# A minibinder against a helical surface of a VOC family protein

Alanine offers a binder little to grip, while aspartate and glutamate are costly to pull away from water. The site considered here, on a VOC family protein from Actinomycetes, sets both kinds of side chain together on its helices, and an 86-residue minibinder has to accommodate the mixture.

Target sequence: MIGRVDEVVVDCQSPAALAEFWSSVLGGEPVHRSDAWSFIDPPGWTRLAFQRVPENKQGKNRLHIDVHVEDVPAASDAAEALGAVRIGKIHIDSVGTFQVLQDPEGNEWCVVRAATGG

Starting binder sequence: NRYEQARERFRRSLEAYDRVLESDPGESVEAFARNLIARVKAEFGSAELAEQARQLYERARAENPTPLEINRSYARSLLALLAKVN

Backbone model:
Amino acid sequence: MIGRVDEVVVDCQSPAALAEFWSSVLGGEPVHRSDAWSFIDPPGWTRLAFQRVPENKQGKNRLHIDVHVEDVPAASDAAEALGAVRIGKIHIDSVGTFQVLQDPEGNEWCVVRAATGG
Amino acid sequence: NRYEQARERFRRSLEAYDRVLESDPGESVEAFARNLIARVKAEFGSAELAEQARQLYERARAENPTPLEINRSYARSLLALLAKVN
Repeated sequence: MIGRVDEVVVDCQSPAALAEFWSSVLGGEPVHRSDAWSFIDPPGWTRLAFQRVPENKQGKNRLHIDVHVEDVPAASDAAEALGAVRIGKIHIDSVGTFQVLQDPEGNEWCVVRAATGG
Repeated sequence: NRYEQARERFRRSLEAYDRVLESDPGESVEAFARNLIARVKAEFGSAELAEQARQLYERARAENPTPLEINRSYARSLLALLAKVN
């Protein structure tokens, strides 16, 4: 073991806007250090920071966050209200329920609920 | 154009919050409206447009008795405002 997670950094075009979005999803008061750097401290999790980069997103993210929710349809509506985009339909199977989403900058993530008893 | 995708995301957000309020009529529009106003500033680069969006929300809140009616009134006026941006 070399170390532990200190923070997760998301490269983006609009740090303040993306920090506000993820604050609404995960909690934590947004802190805007500059035009190029914002962060949130979600309750019970590591810092999520947003760093401006000049490049647009290329391709699909190789890392995404699964957000546990109690009601996937209701959470999907709430996320879309905040500026998320639904990708495909809600998936329901014996292991659980999930909806793939994109954040306002096209980063893939999910709202998920494990099946009761499964 | 560069604003057309942003306008579509706002339309979807307003329609999605209508569904949230139908499922939970006690939910507040104020926090949602505050989020939208910040997004207007961020996505259109205009503090003036964001202030206009804020004024539209205050009008909708003053003129309508329920969160659902406030949100529907706000949706119509905000989308009309954003449609004028080139």

Every structure and binding outcome here is predicted rather than measured. Each design is compared with the baseline, the best design so far, which is initially the starting binder. Edits always refer to the binder.

## Around the end of a target helix

The first design carries R39K, in helix 2, and is predicted to bind less strongly than the baseline. Binder R39 hydrogen-bonds to the backbone of target A81 and L82, whereas the lysine variant cannot be placed reliably. Lysine keeps the charge, so the difference may lie in arginine's reach and its several hydrogen-bond donors.

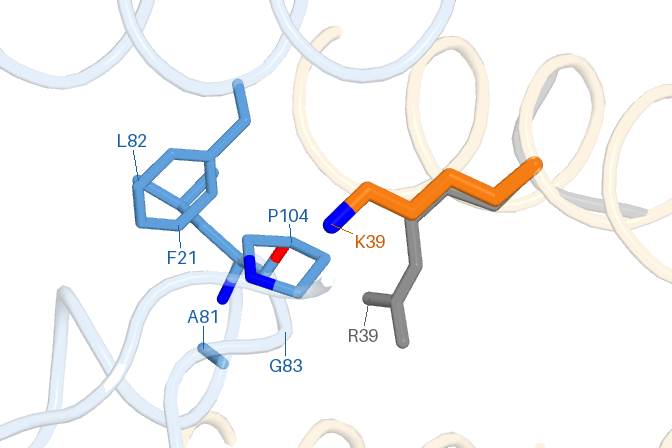
R39K overlaid on the earlier pose near target A81, L82 and G83, with the old side chain gray, the new one orange and target residues blue. Only one of the repeated predictions is pictured each time, with dashes for its possible hydrogen bonds; the text counts only contacts that most of the models share.

What S13R, in helix 1, does to predicted binding is reduce it sharply. Binder S13 rests against target A81 and hydrogen-bonds to the backbone of E80 and A81. With arginine, no dependable pose emerges. A serine this close to the target's main chain probably leaves little room for a long replacement.

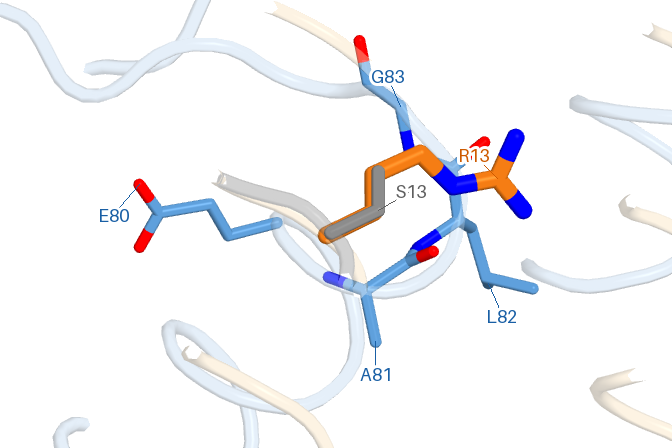
S13R overlaid on the earlier pose, beside target E80 through G83.

R39W brings a large loss in computed affinity. The arginine's bonds to the backbone of target A81 and L82 give way to an uncertain placement. Tryptophan is rigid, neutral and has a single side-chain donor, so, like lysine, it may be unable to reproduce arginine's bonding geometry.

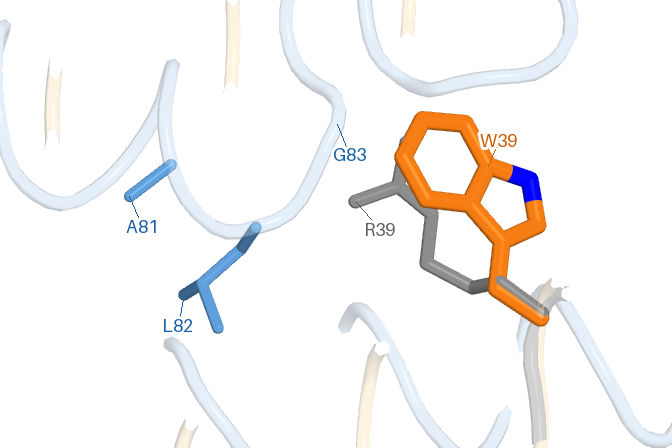
R39W overlaid on the earlier pose, near target A81, L82 and G83.

With A16N, in helix 1, the design is expected to bind less strongly than the baseline. The methyl group of binder A16 sits against target E80 and A81, and the variant has no well-defined docking. Asparagine plausibly adds both bulk and unsatisfied polar groups to a close contact.

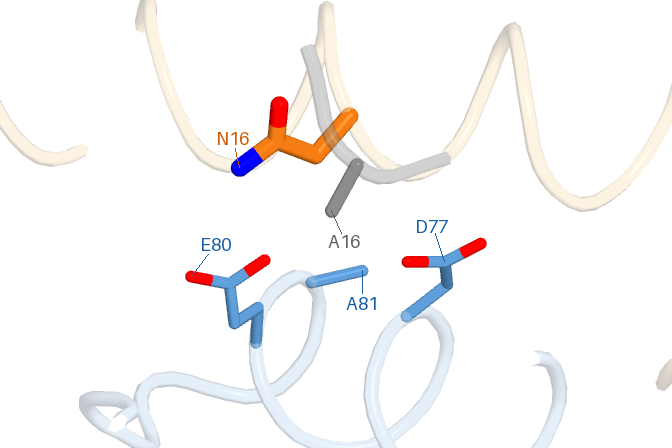
A16N with target D77, E80 and A81.

## The acidic patch and the binder's outer surface

Together, R12H and R19N in helix 1 reduce predicted binding. Binder R12 only grazes target E80, but R19 lies against target D77 and forms salt bridges with D77 and E80, despite the nearby positive charge of target R86. The variant's pose is unresolved. Losing those bridges is a likely cause, although the paired edits cannot be separated.

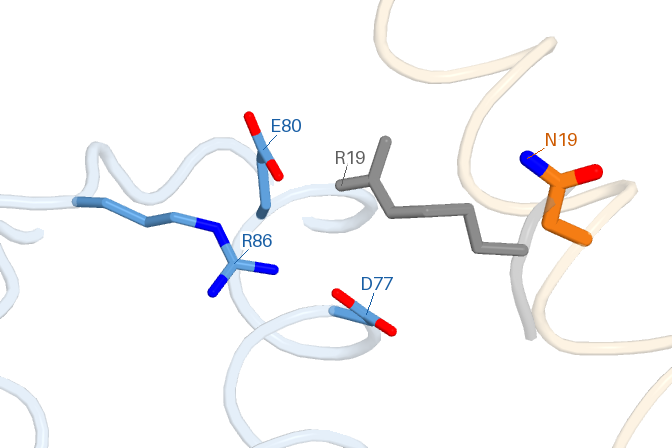
R19N, one edit of the pair, with target D77, E80 and R86.

R19K alone gives a loss in modelled affinity. Lysine could in principle pair with target D77 or E80, yet no reliable complex is found. Arginine's broad guanidinium group may span the two carboxylates in a way that a compact ammonium group cannot.

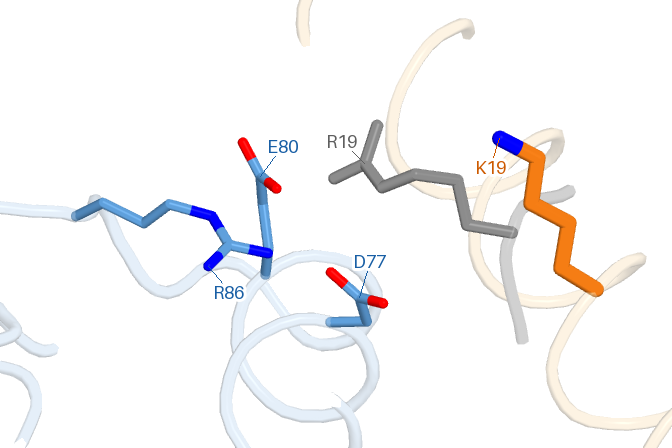
R19K beside target D77, E80 and R86.

The Q55E design, edited in helix 3, is predicted to bind about as strongly as the baseline. Neither glutamine nor glutamate keeps a contact with the target, which probably explains why the added charge matters so little. The edit is not kept.

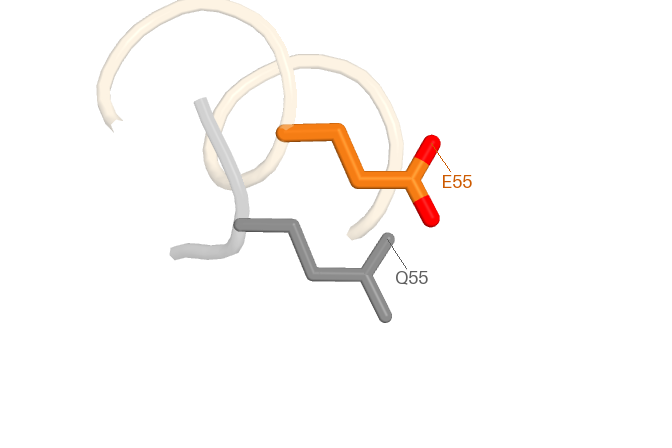
Q55E, with no target residue close enough to be drawn.

Back in helix 1, R19Y greatly reduces expected binding. Tyrosine cannot replace the salt bridges to target D77 and E80, and the binder finds no convincing placement. Taken with the asparagine and lysine designs, this suggests that the position needs both the charge and the shape of arginine.

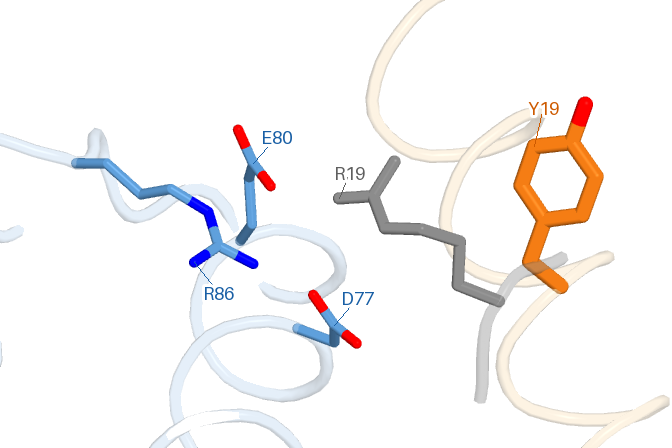
R19Y with target D77, E80 and R86.

## Across the two target helices

F32V, in helix 2, produces a large gain in predicted affinity. Valine touches target A81 just as phenylalanine does, but its neighbours change their contacts. Binder R34 gains a salt bridge to target E20, and binder N35 now lies against E20 and hydrogen-bonds to the backbone of target F21. Binder S13 gives up its bond to the target A81 backbone. The smaller side chain may let helix 2 settle against the target helix bearing E20. This design becomes the baseline.

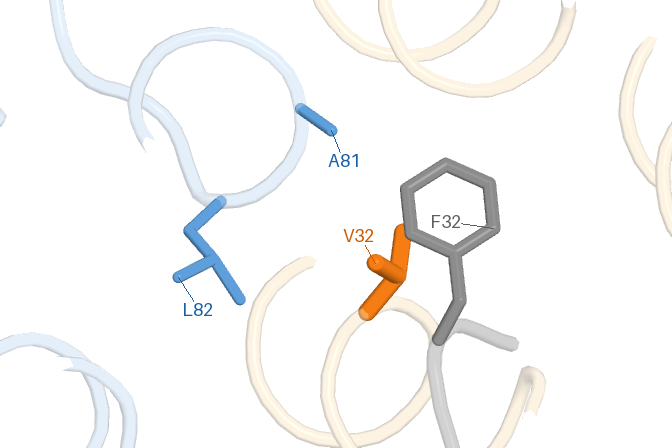
F32V with target A81 and L82.

Adding S23R, in helix 1, gives a design predicted to bind more strongly than the baseline. Serine makes no lasting contact, while arginine reaches target A74 and forms a salt bridge with D77. Packing is also gained between binder R19 and target D77, and between binder V20 and target A78. A long, positive side chain seems well suited to this acidic patch, and S23R is carried forward.

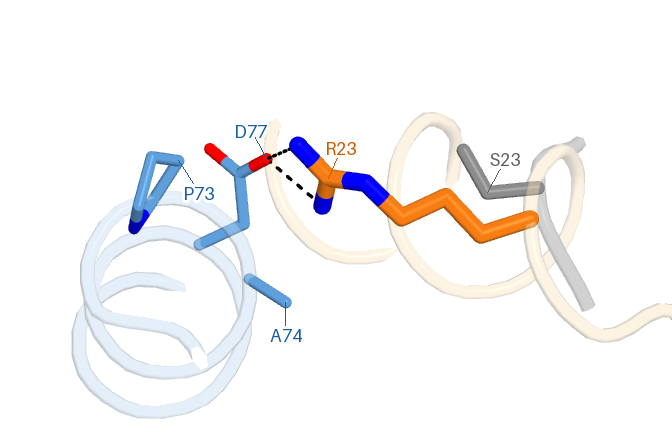
S23R with target P73, A74 and D77.

The effect of N35I, in helix 2, is to cut modelled binding severely. Binder N35 fits against target E20 and L82 while hydrogen-bonding to S24 and the F21 backbone. Isoleucine is similar in size, but its side chain can make neither bond, which may be why the variant has no trustworthy pose.

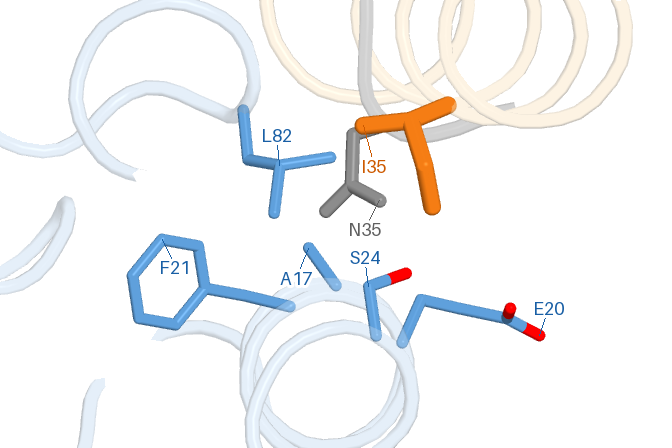
N35I among target A17, E20, F21, S24 and L82.

A31I, also in helix 2, brings a large loss in computed affinity. Binder A31 only brushes target S24 and L82. With isoleucine the binder shifts, and the new residue lightly touches target I92, D93 and S94 instead. The original arrangement apparently has no space for a branched side chain here, so even a faint contact can mark a tight spot.

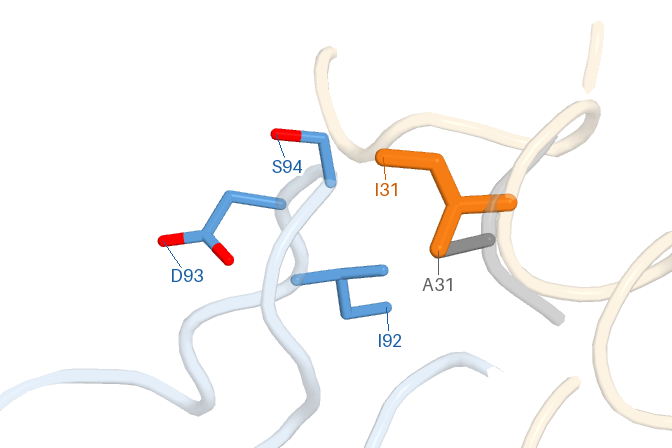
A31I near target I92, D93 and S94, with the old binder overlaid on the new pose.

## Helix 1 opposite target E80 and A81

The A16S design is predicted to bind far less strongly than the baseline. Alanine's fit against target E80 and A81 is replaced by an uncertain docking. Serine adds only a hydroxyl, so size alone is an unlikely explanation. As with asparagine, burying a polar group without a partner may be the cost.

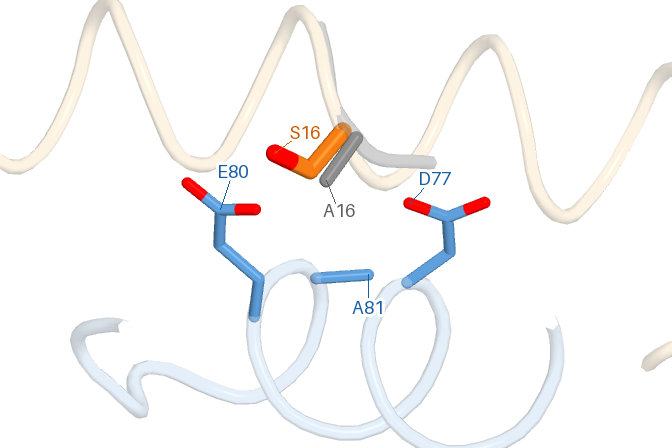
A16S overlaid on the earlier pose, with target D77, E80 and A81.

S13Y lowers expected binding steeply. In the baseline, serine bonds to the backbone of target E80 and touches A81, whereas tyrosine lies against target G83. Binder R34 and N35 also lose their packing against target E20, suggesting that bulk on helix 1 disturbs the seating of helix 2.

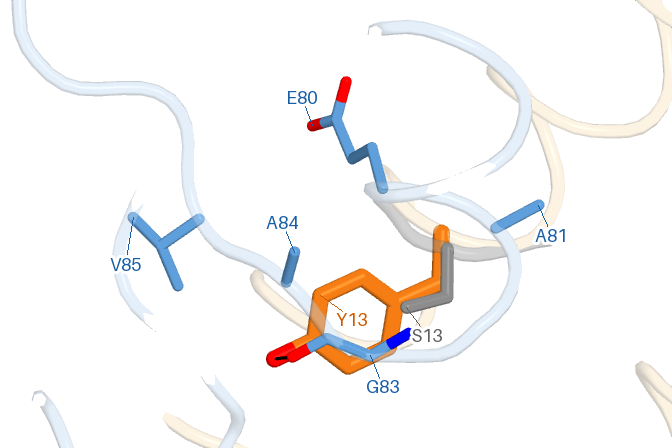
S13Y with target E80, A81, G83, A84 and V85.

A16I, combined with E43F in helix 2, gives a large loss in predicted affinity. Binder A16 nestles against target E80 and A81, while E43 merely skims target P104. The variant cannot be docked with confidence. Crowding at position 16 would fit its apparent preference for alanine, but E43F may contribute too.

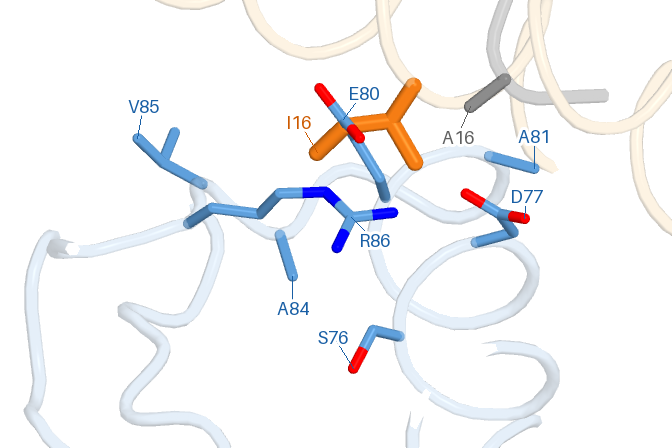
A16I, one edit of the pair, overlaid on the earlier pose near target D77, E80 and A81.

The design with S13K and the helix 2 edit A38V is expected to bind much more weakly than the baseline. It replaces the serine bonded to the backbone of target E80 and enlarges the alanine resting on target A17, and no clear pose results. Either edit could crowd the interface, and the lysine would fit the pattern of arginine and tyrosine at position 13.

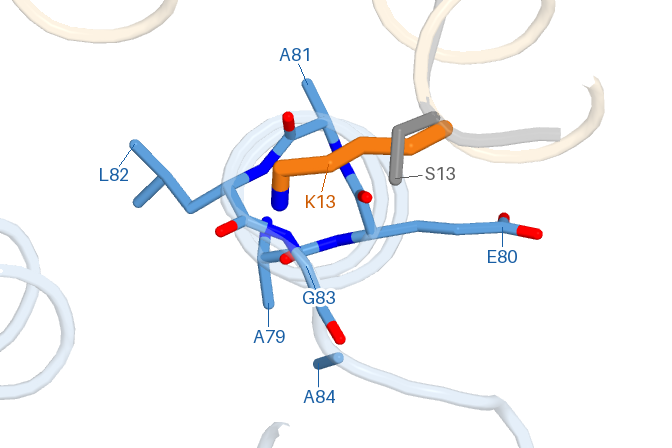
S13K, one edit of the pair, overlaid on the earlier pose beside target A79 through A84.

## The nonpolar surface around target A81

E27F, in the loop after helix 1, and Q52R, in helix 3, together improve predicted binding. Binder E27 has no stable target contact, whereas phenylalanine covers target A78 and L82. Binder R23 also gains a salt bridge to target D71 and contact with P73. Position 52 has no steady contact before or after. Covering nonpolar surface with the ring is the likelier explanation, but neither edit is tested alone. Both enter the baseline.

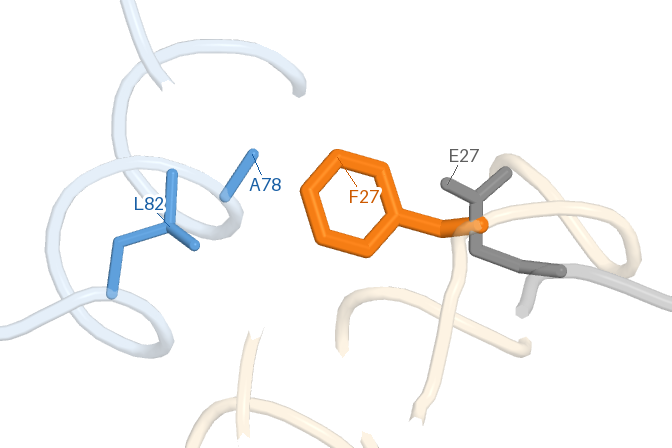
E27F, one edit of the pair, with target A78 and L82.

Y17A, in helix 1, yields a gain in computed affinity. The tyrosine lies against target A81, which alanine scarcely reaches, and binder F27 now extends its contact to that residue. Meanwhile, binder V20 loses its packing with target A78, and binder R23 loses target D71 and P73. Removing one ring may make room for the other, though the contacts do not fully explain the net gain. The edit is kept.

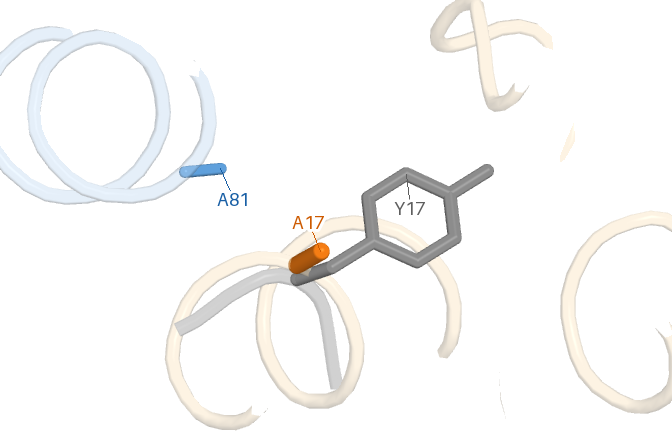
Y17A beside target A81.

## What this surface asks of a binder

The best design overall carries Y17A, S23R, E27F, F32V and Q52R. It is predicted to bind far better than the starting binder, and its interface is modelled with confidence.

Final binder sequence: NRYEQARERFRRSLEAADRVLERDPGFSVEAVARNLIARVKAEFGSAELAERARQLYERARAENPTPLEINRSYARSLLALLAKVN

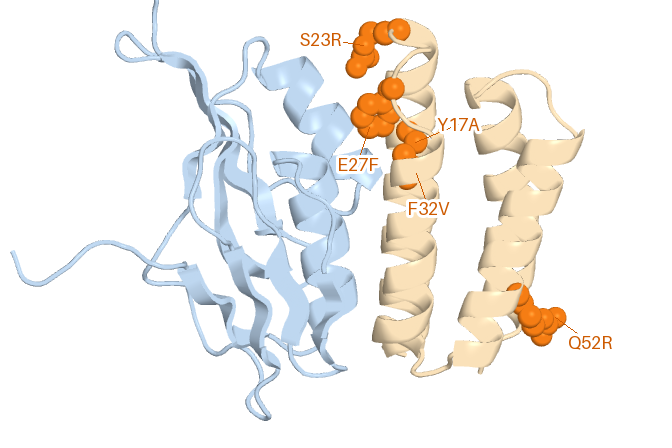
The whole final complex, with the target pale blue, the binder pale orange and side chains that differ from the start as orange spheres.

The predictions favor small binder side chains around target A81: serine at 13 to bond to the backbone, alanine at 16, and alanine and valine in place of rings at 17 and 32. A ring appears better placed at loop position 27, where phenylalanine covers target A78, A81 and L82.

Around that centre, they favor arginines at binder positions 19 and 23 facing the target's D77 and E80 patch, with binder V20 packed alongside. On helix 2, binder R34 pairs with target E20, and binder N35 supplies hydrogen bonds to target F21 and S24. Arginine is also preferred at 39, although it is tested only in the starting binder, and in the final complex it rests against target P104.

The changes to avoid, according to these predictions, are bulk at binder positions 13 and 31, polar groups at 16, loss of the amide at 35, and replacement of R19 or R39, even by lysine. Enlarging binder A16 or A38 with a nonpolar branch also looks unfavorable, though that evidence comes only from paired edits.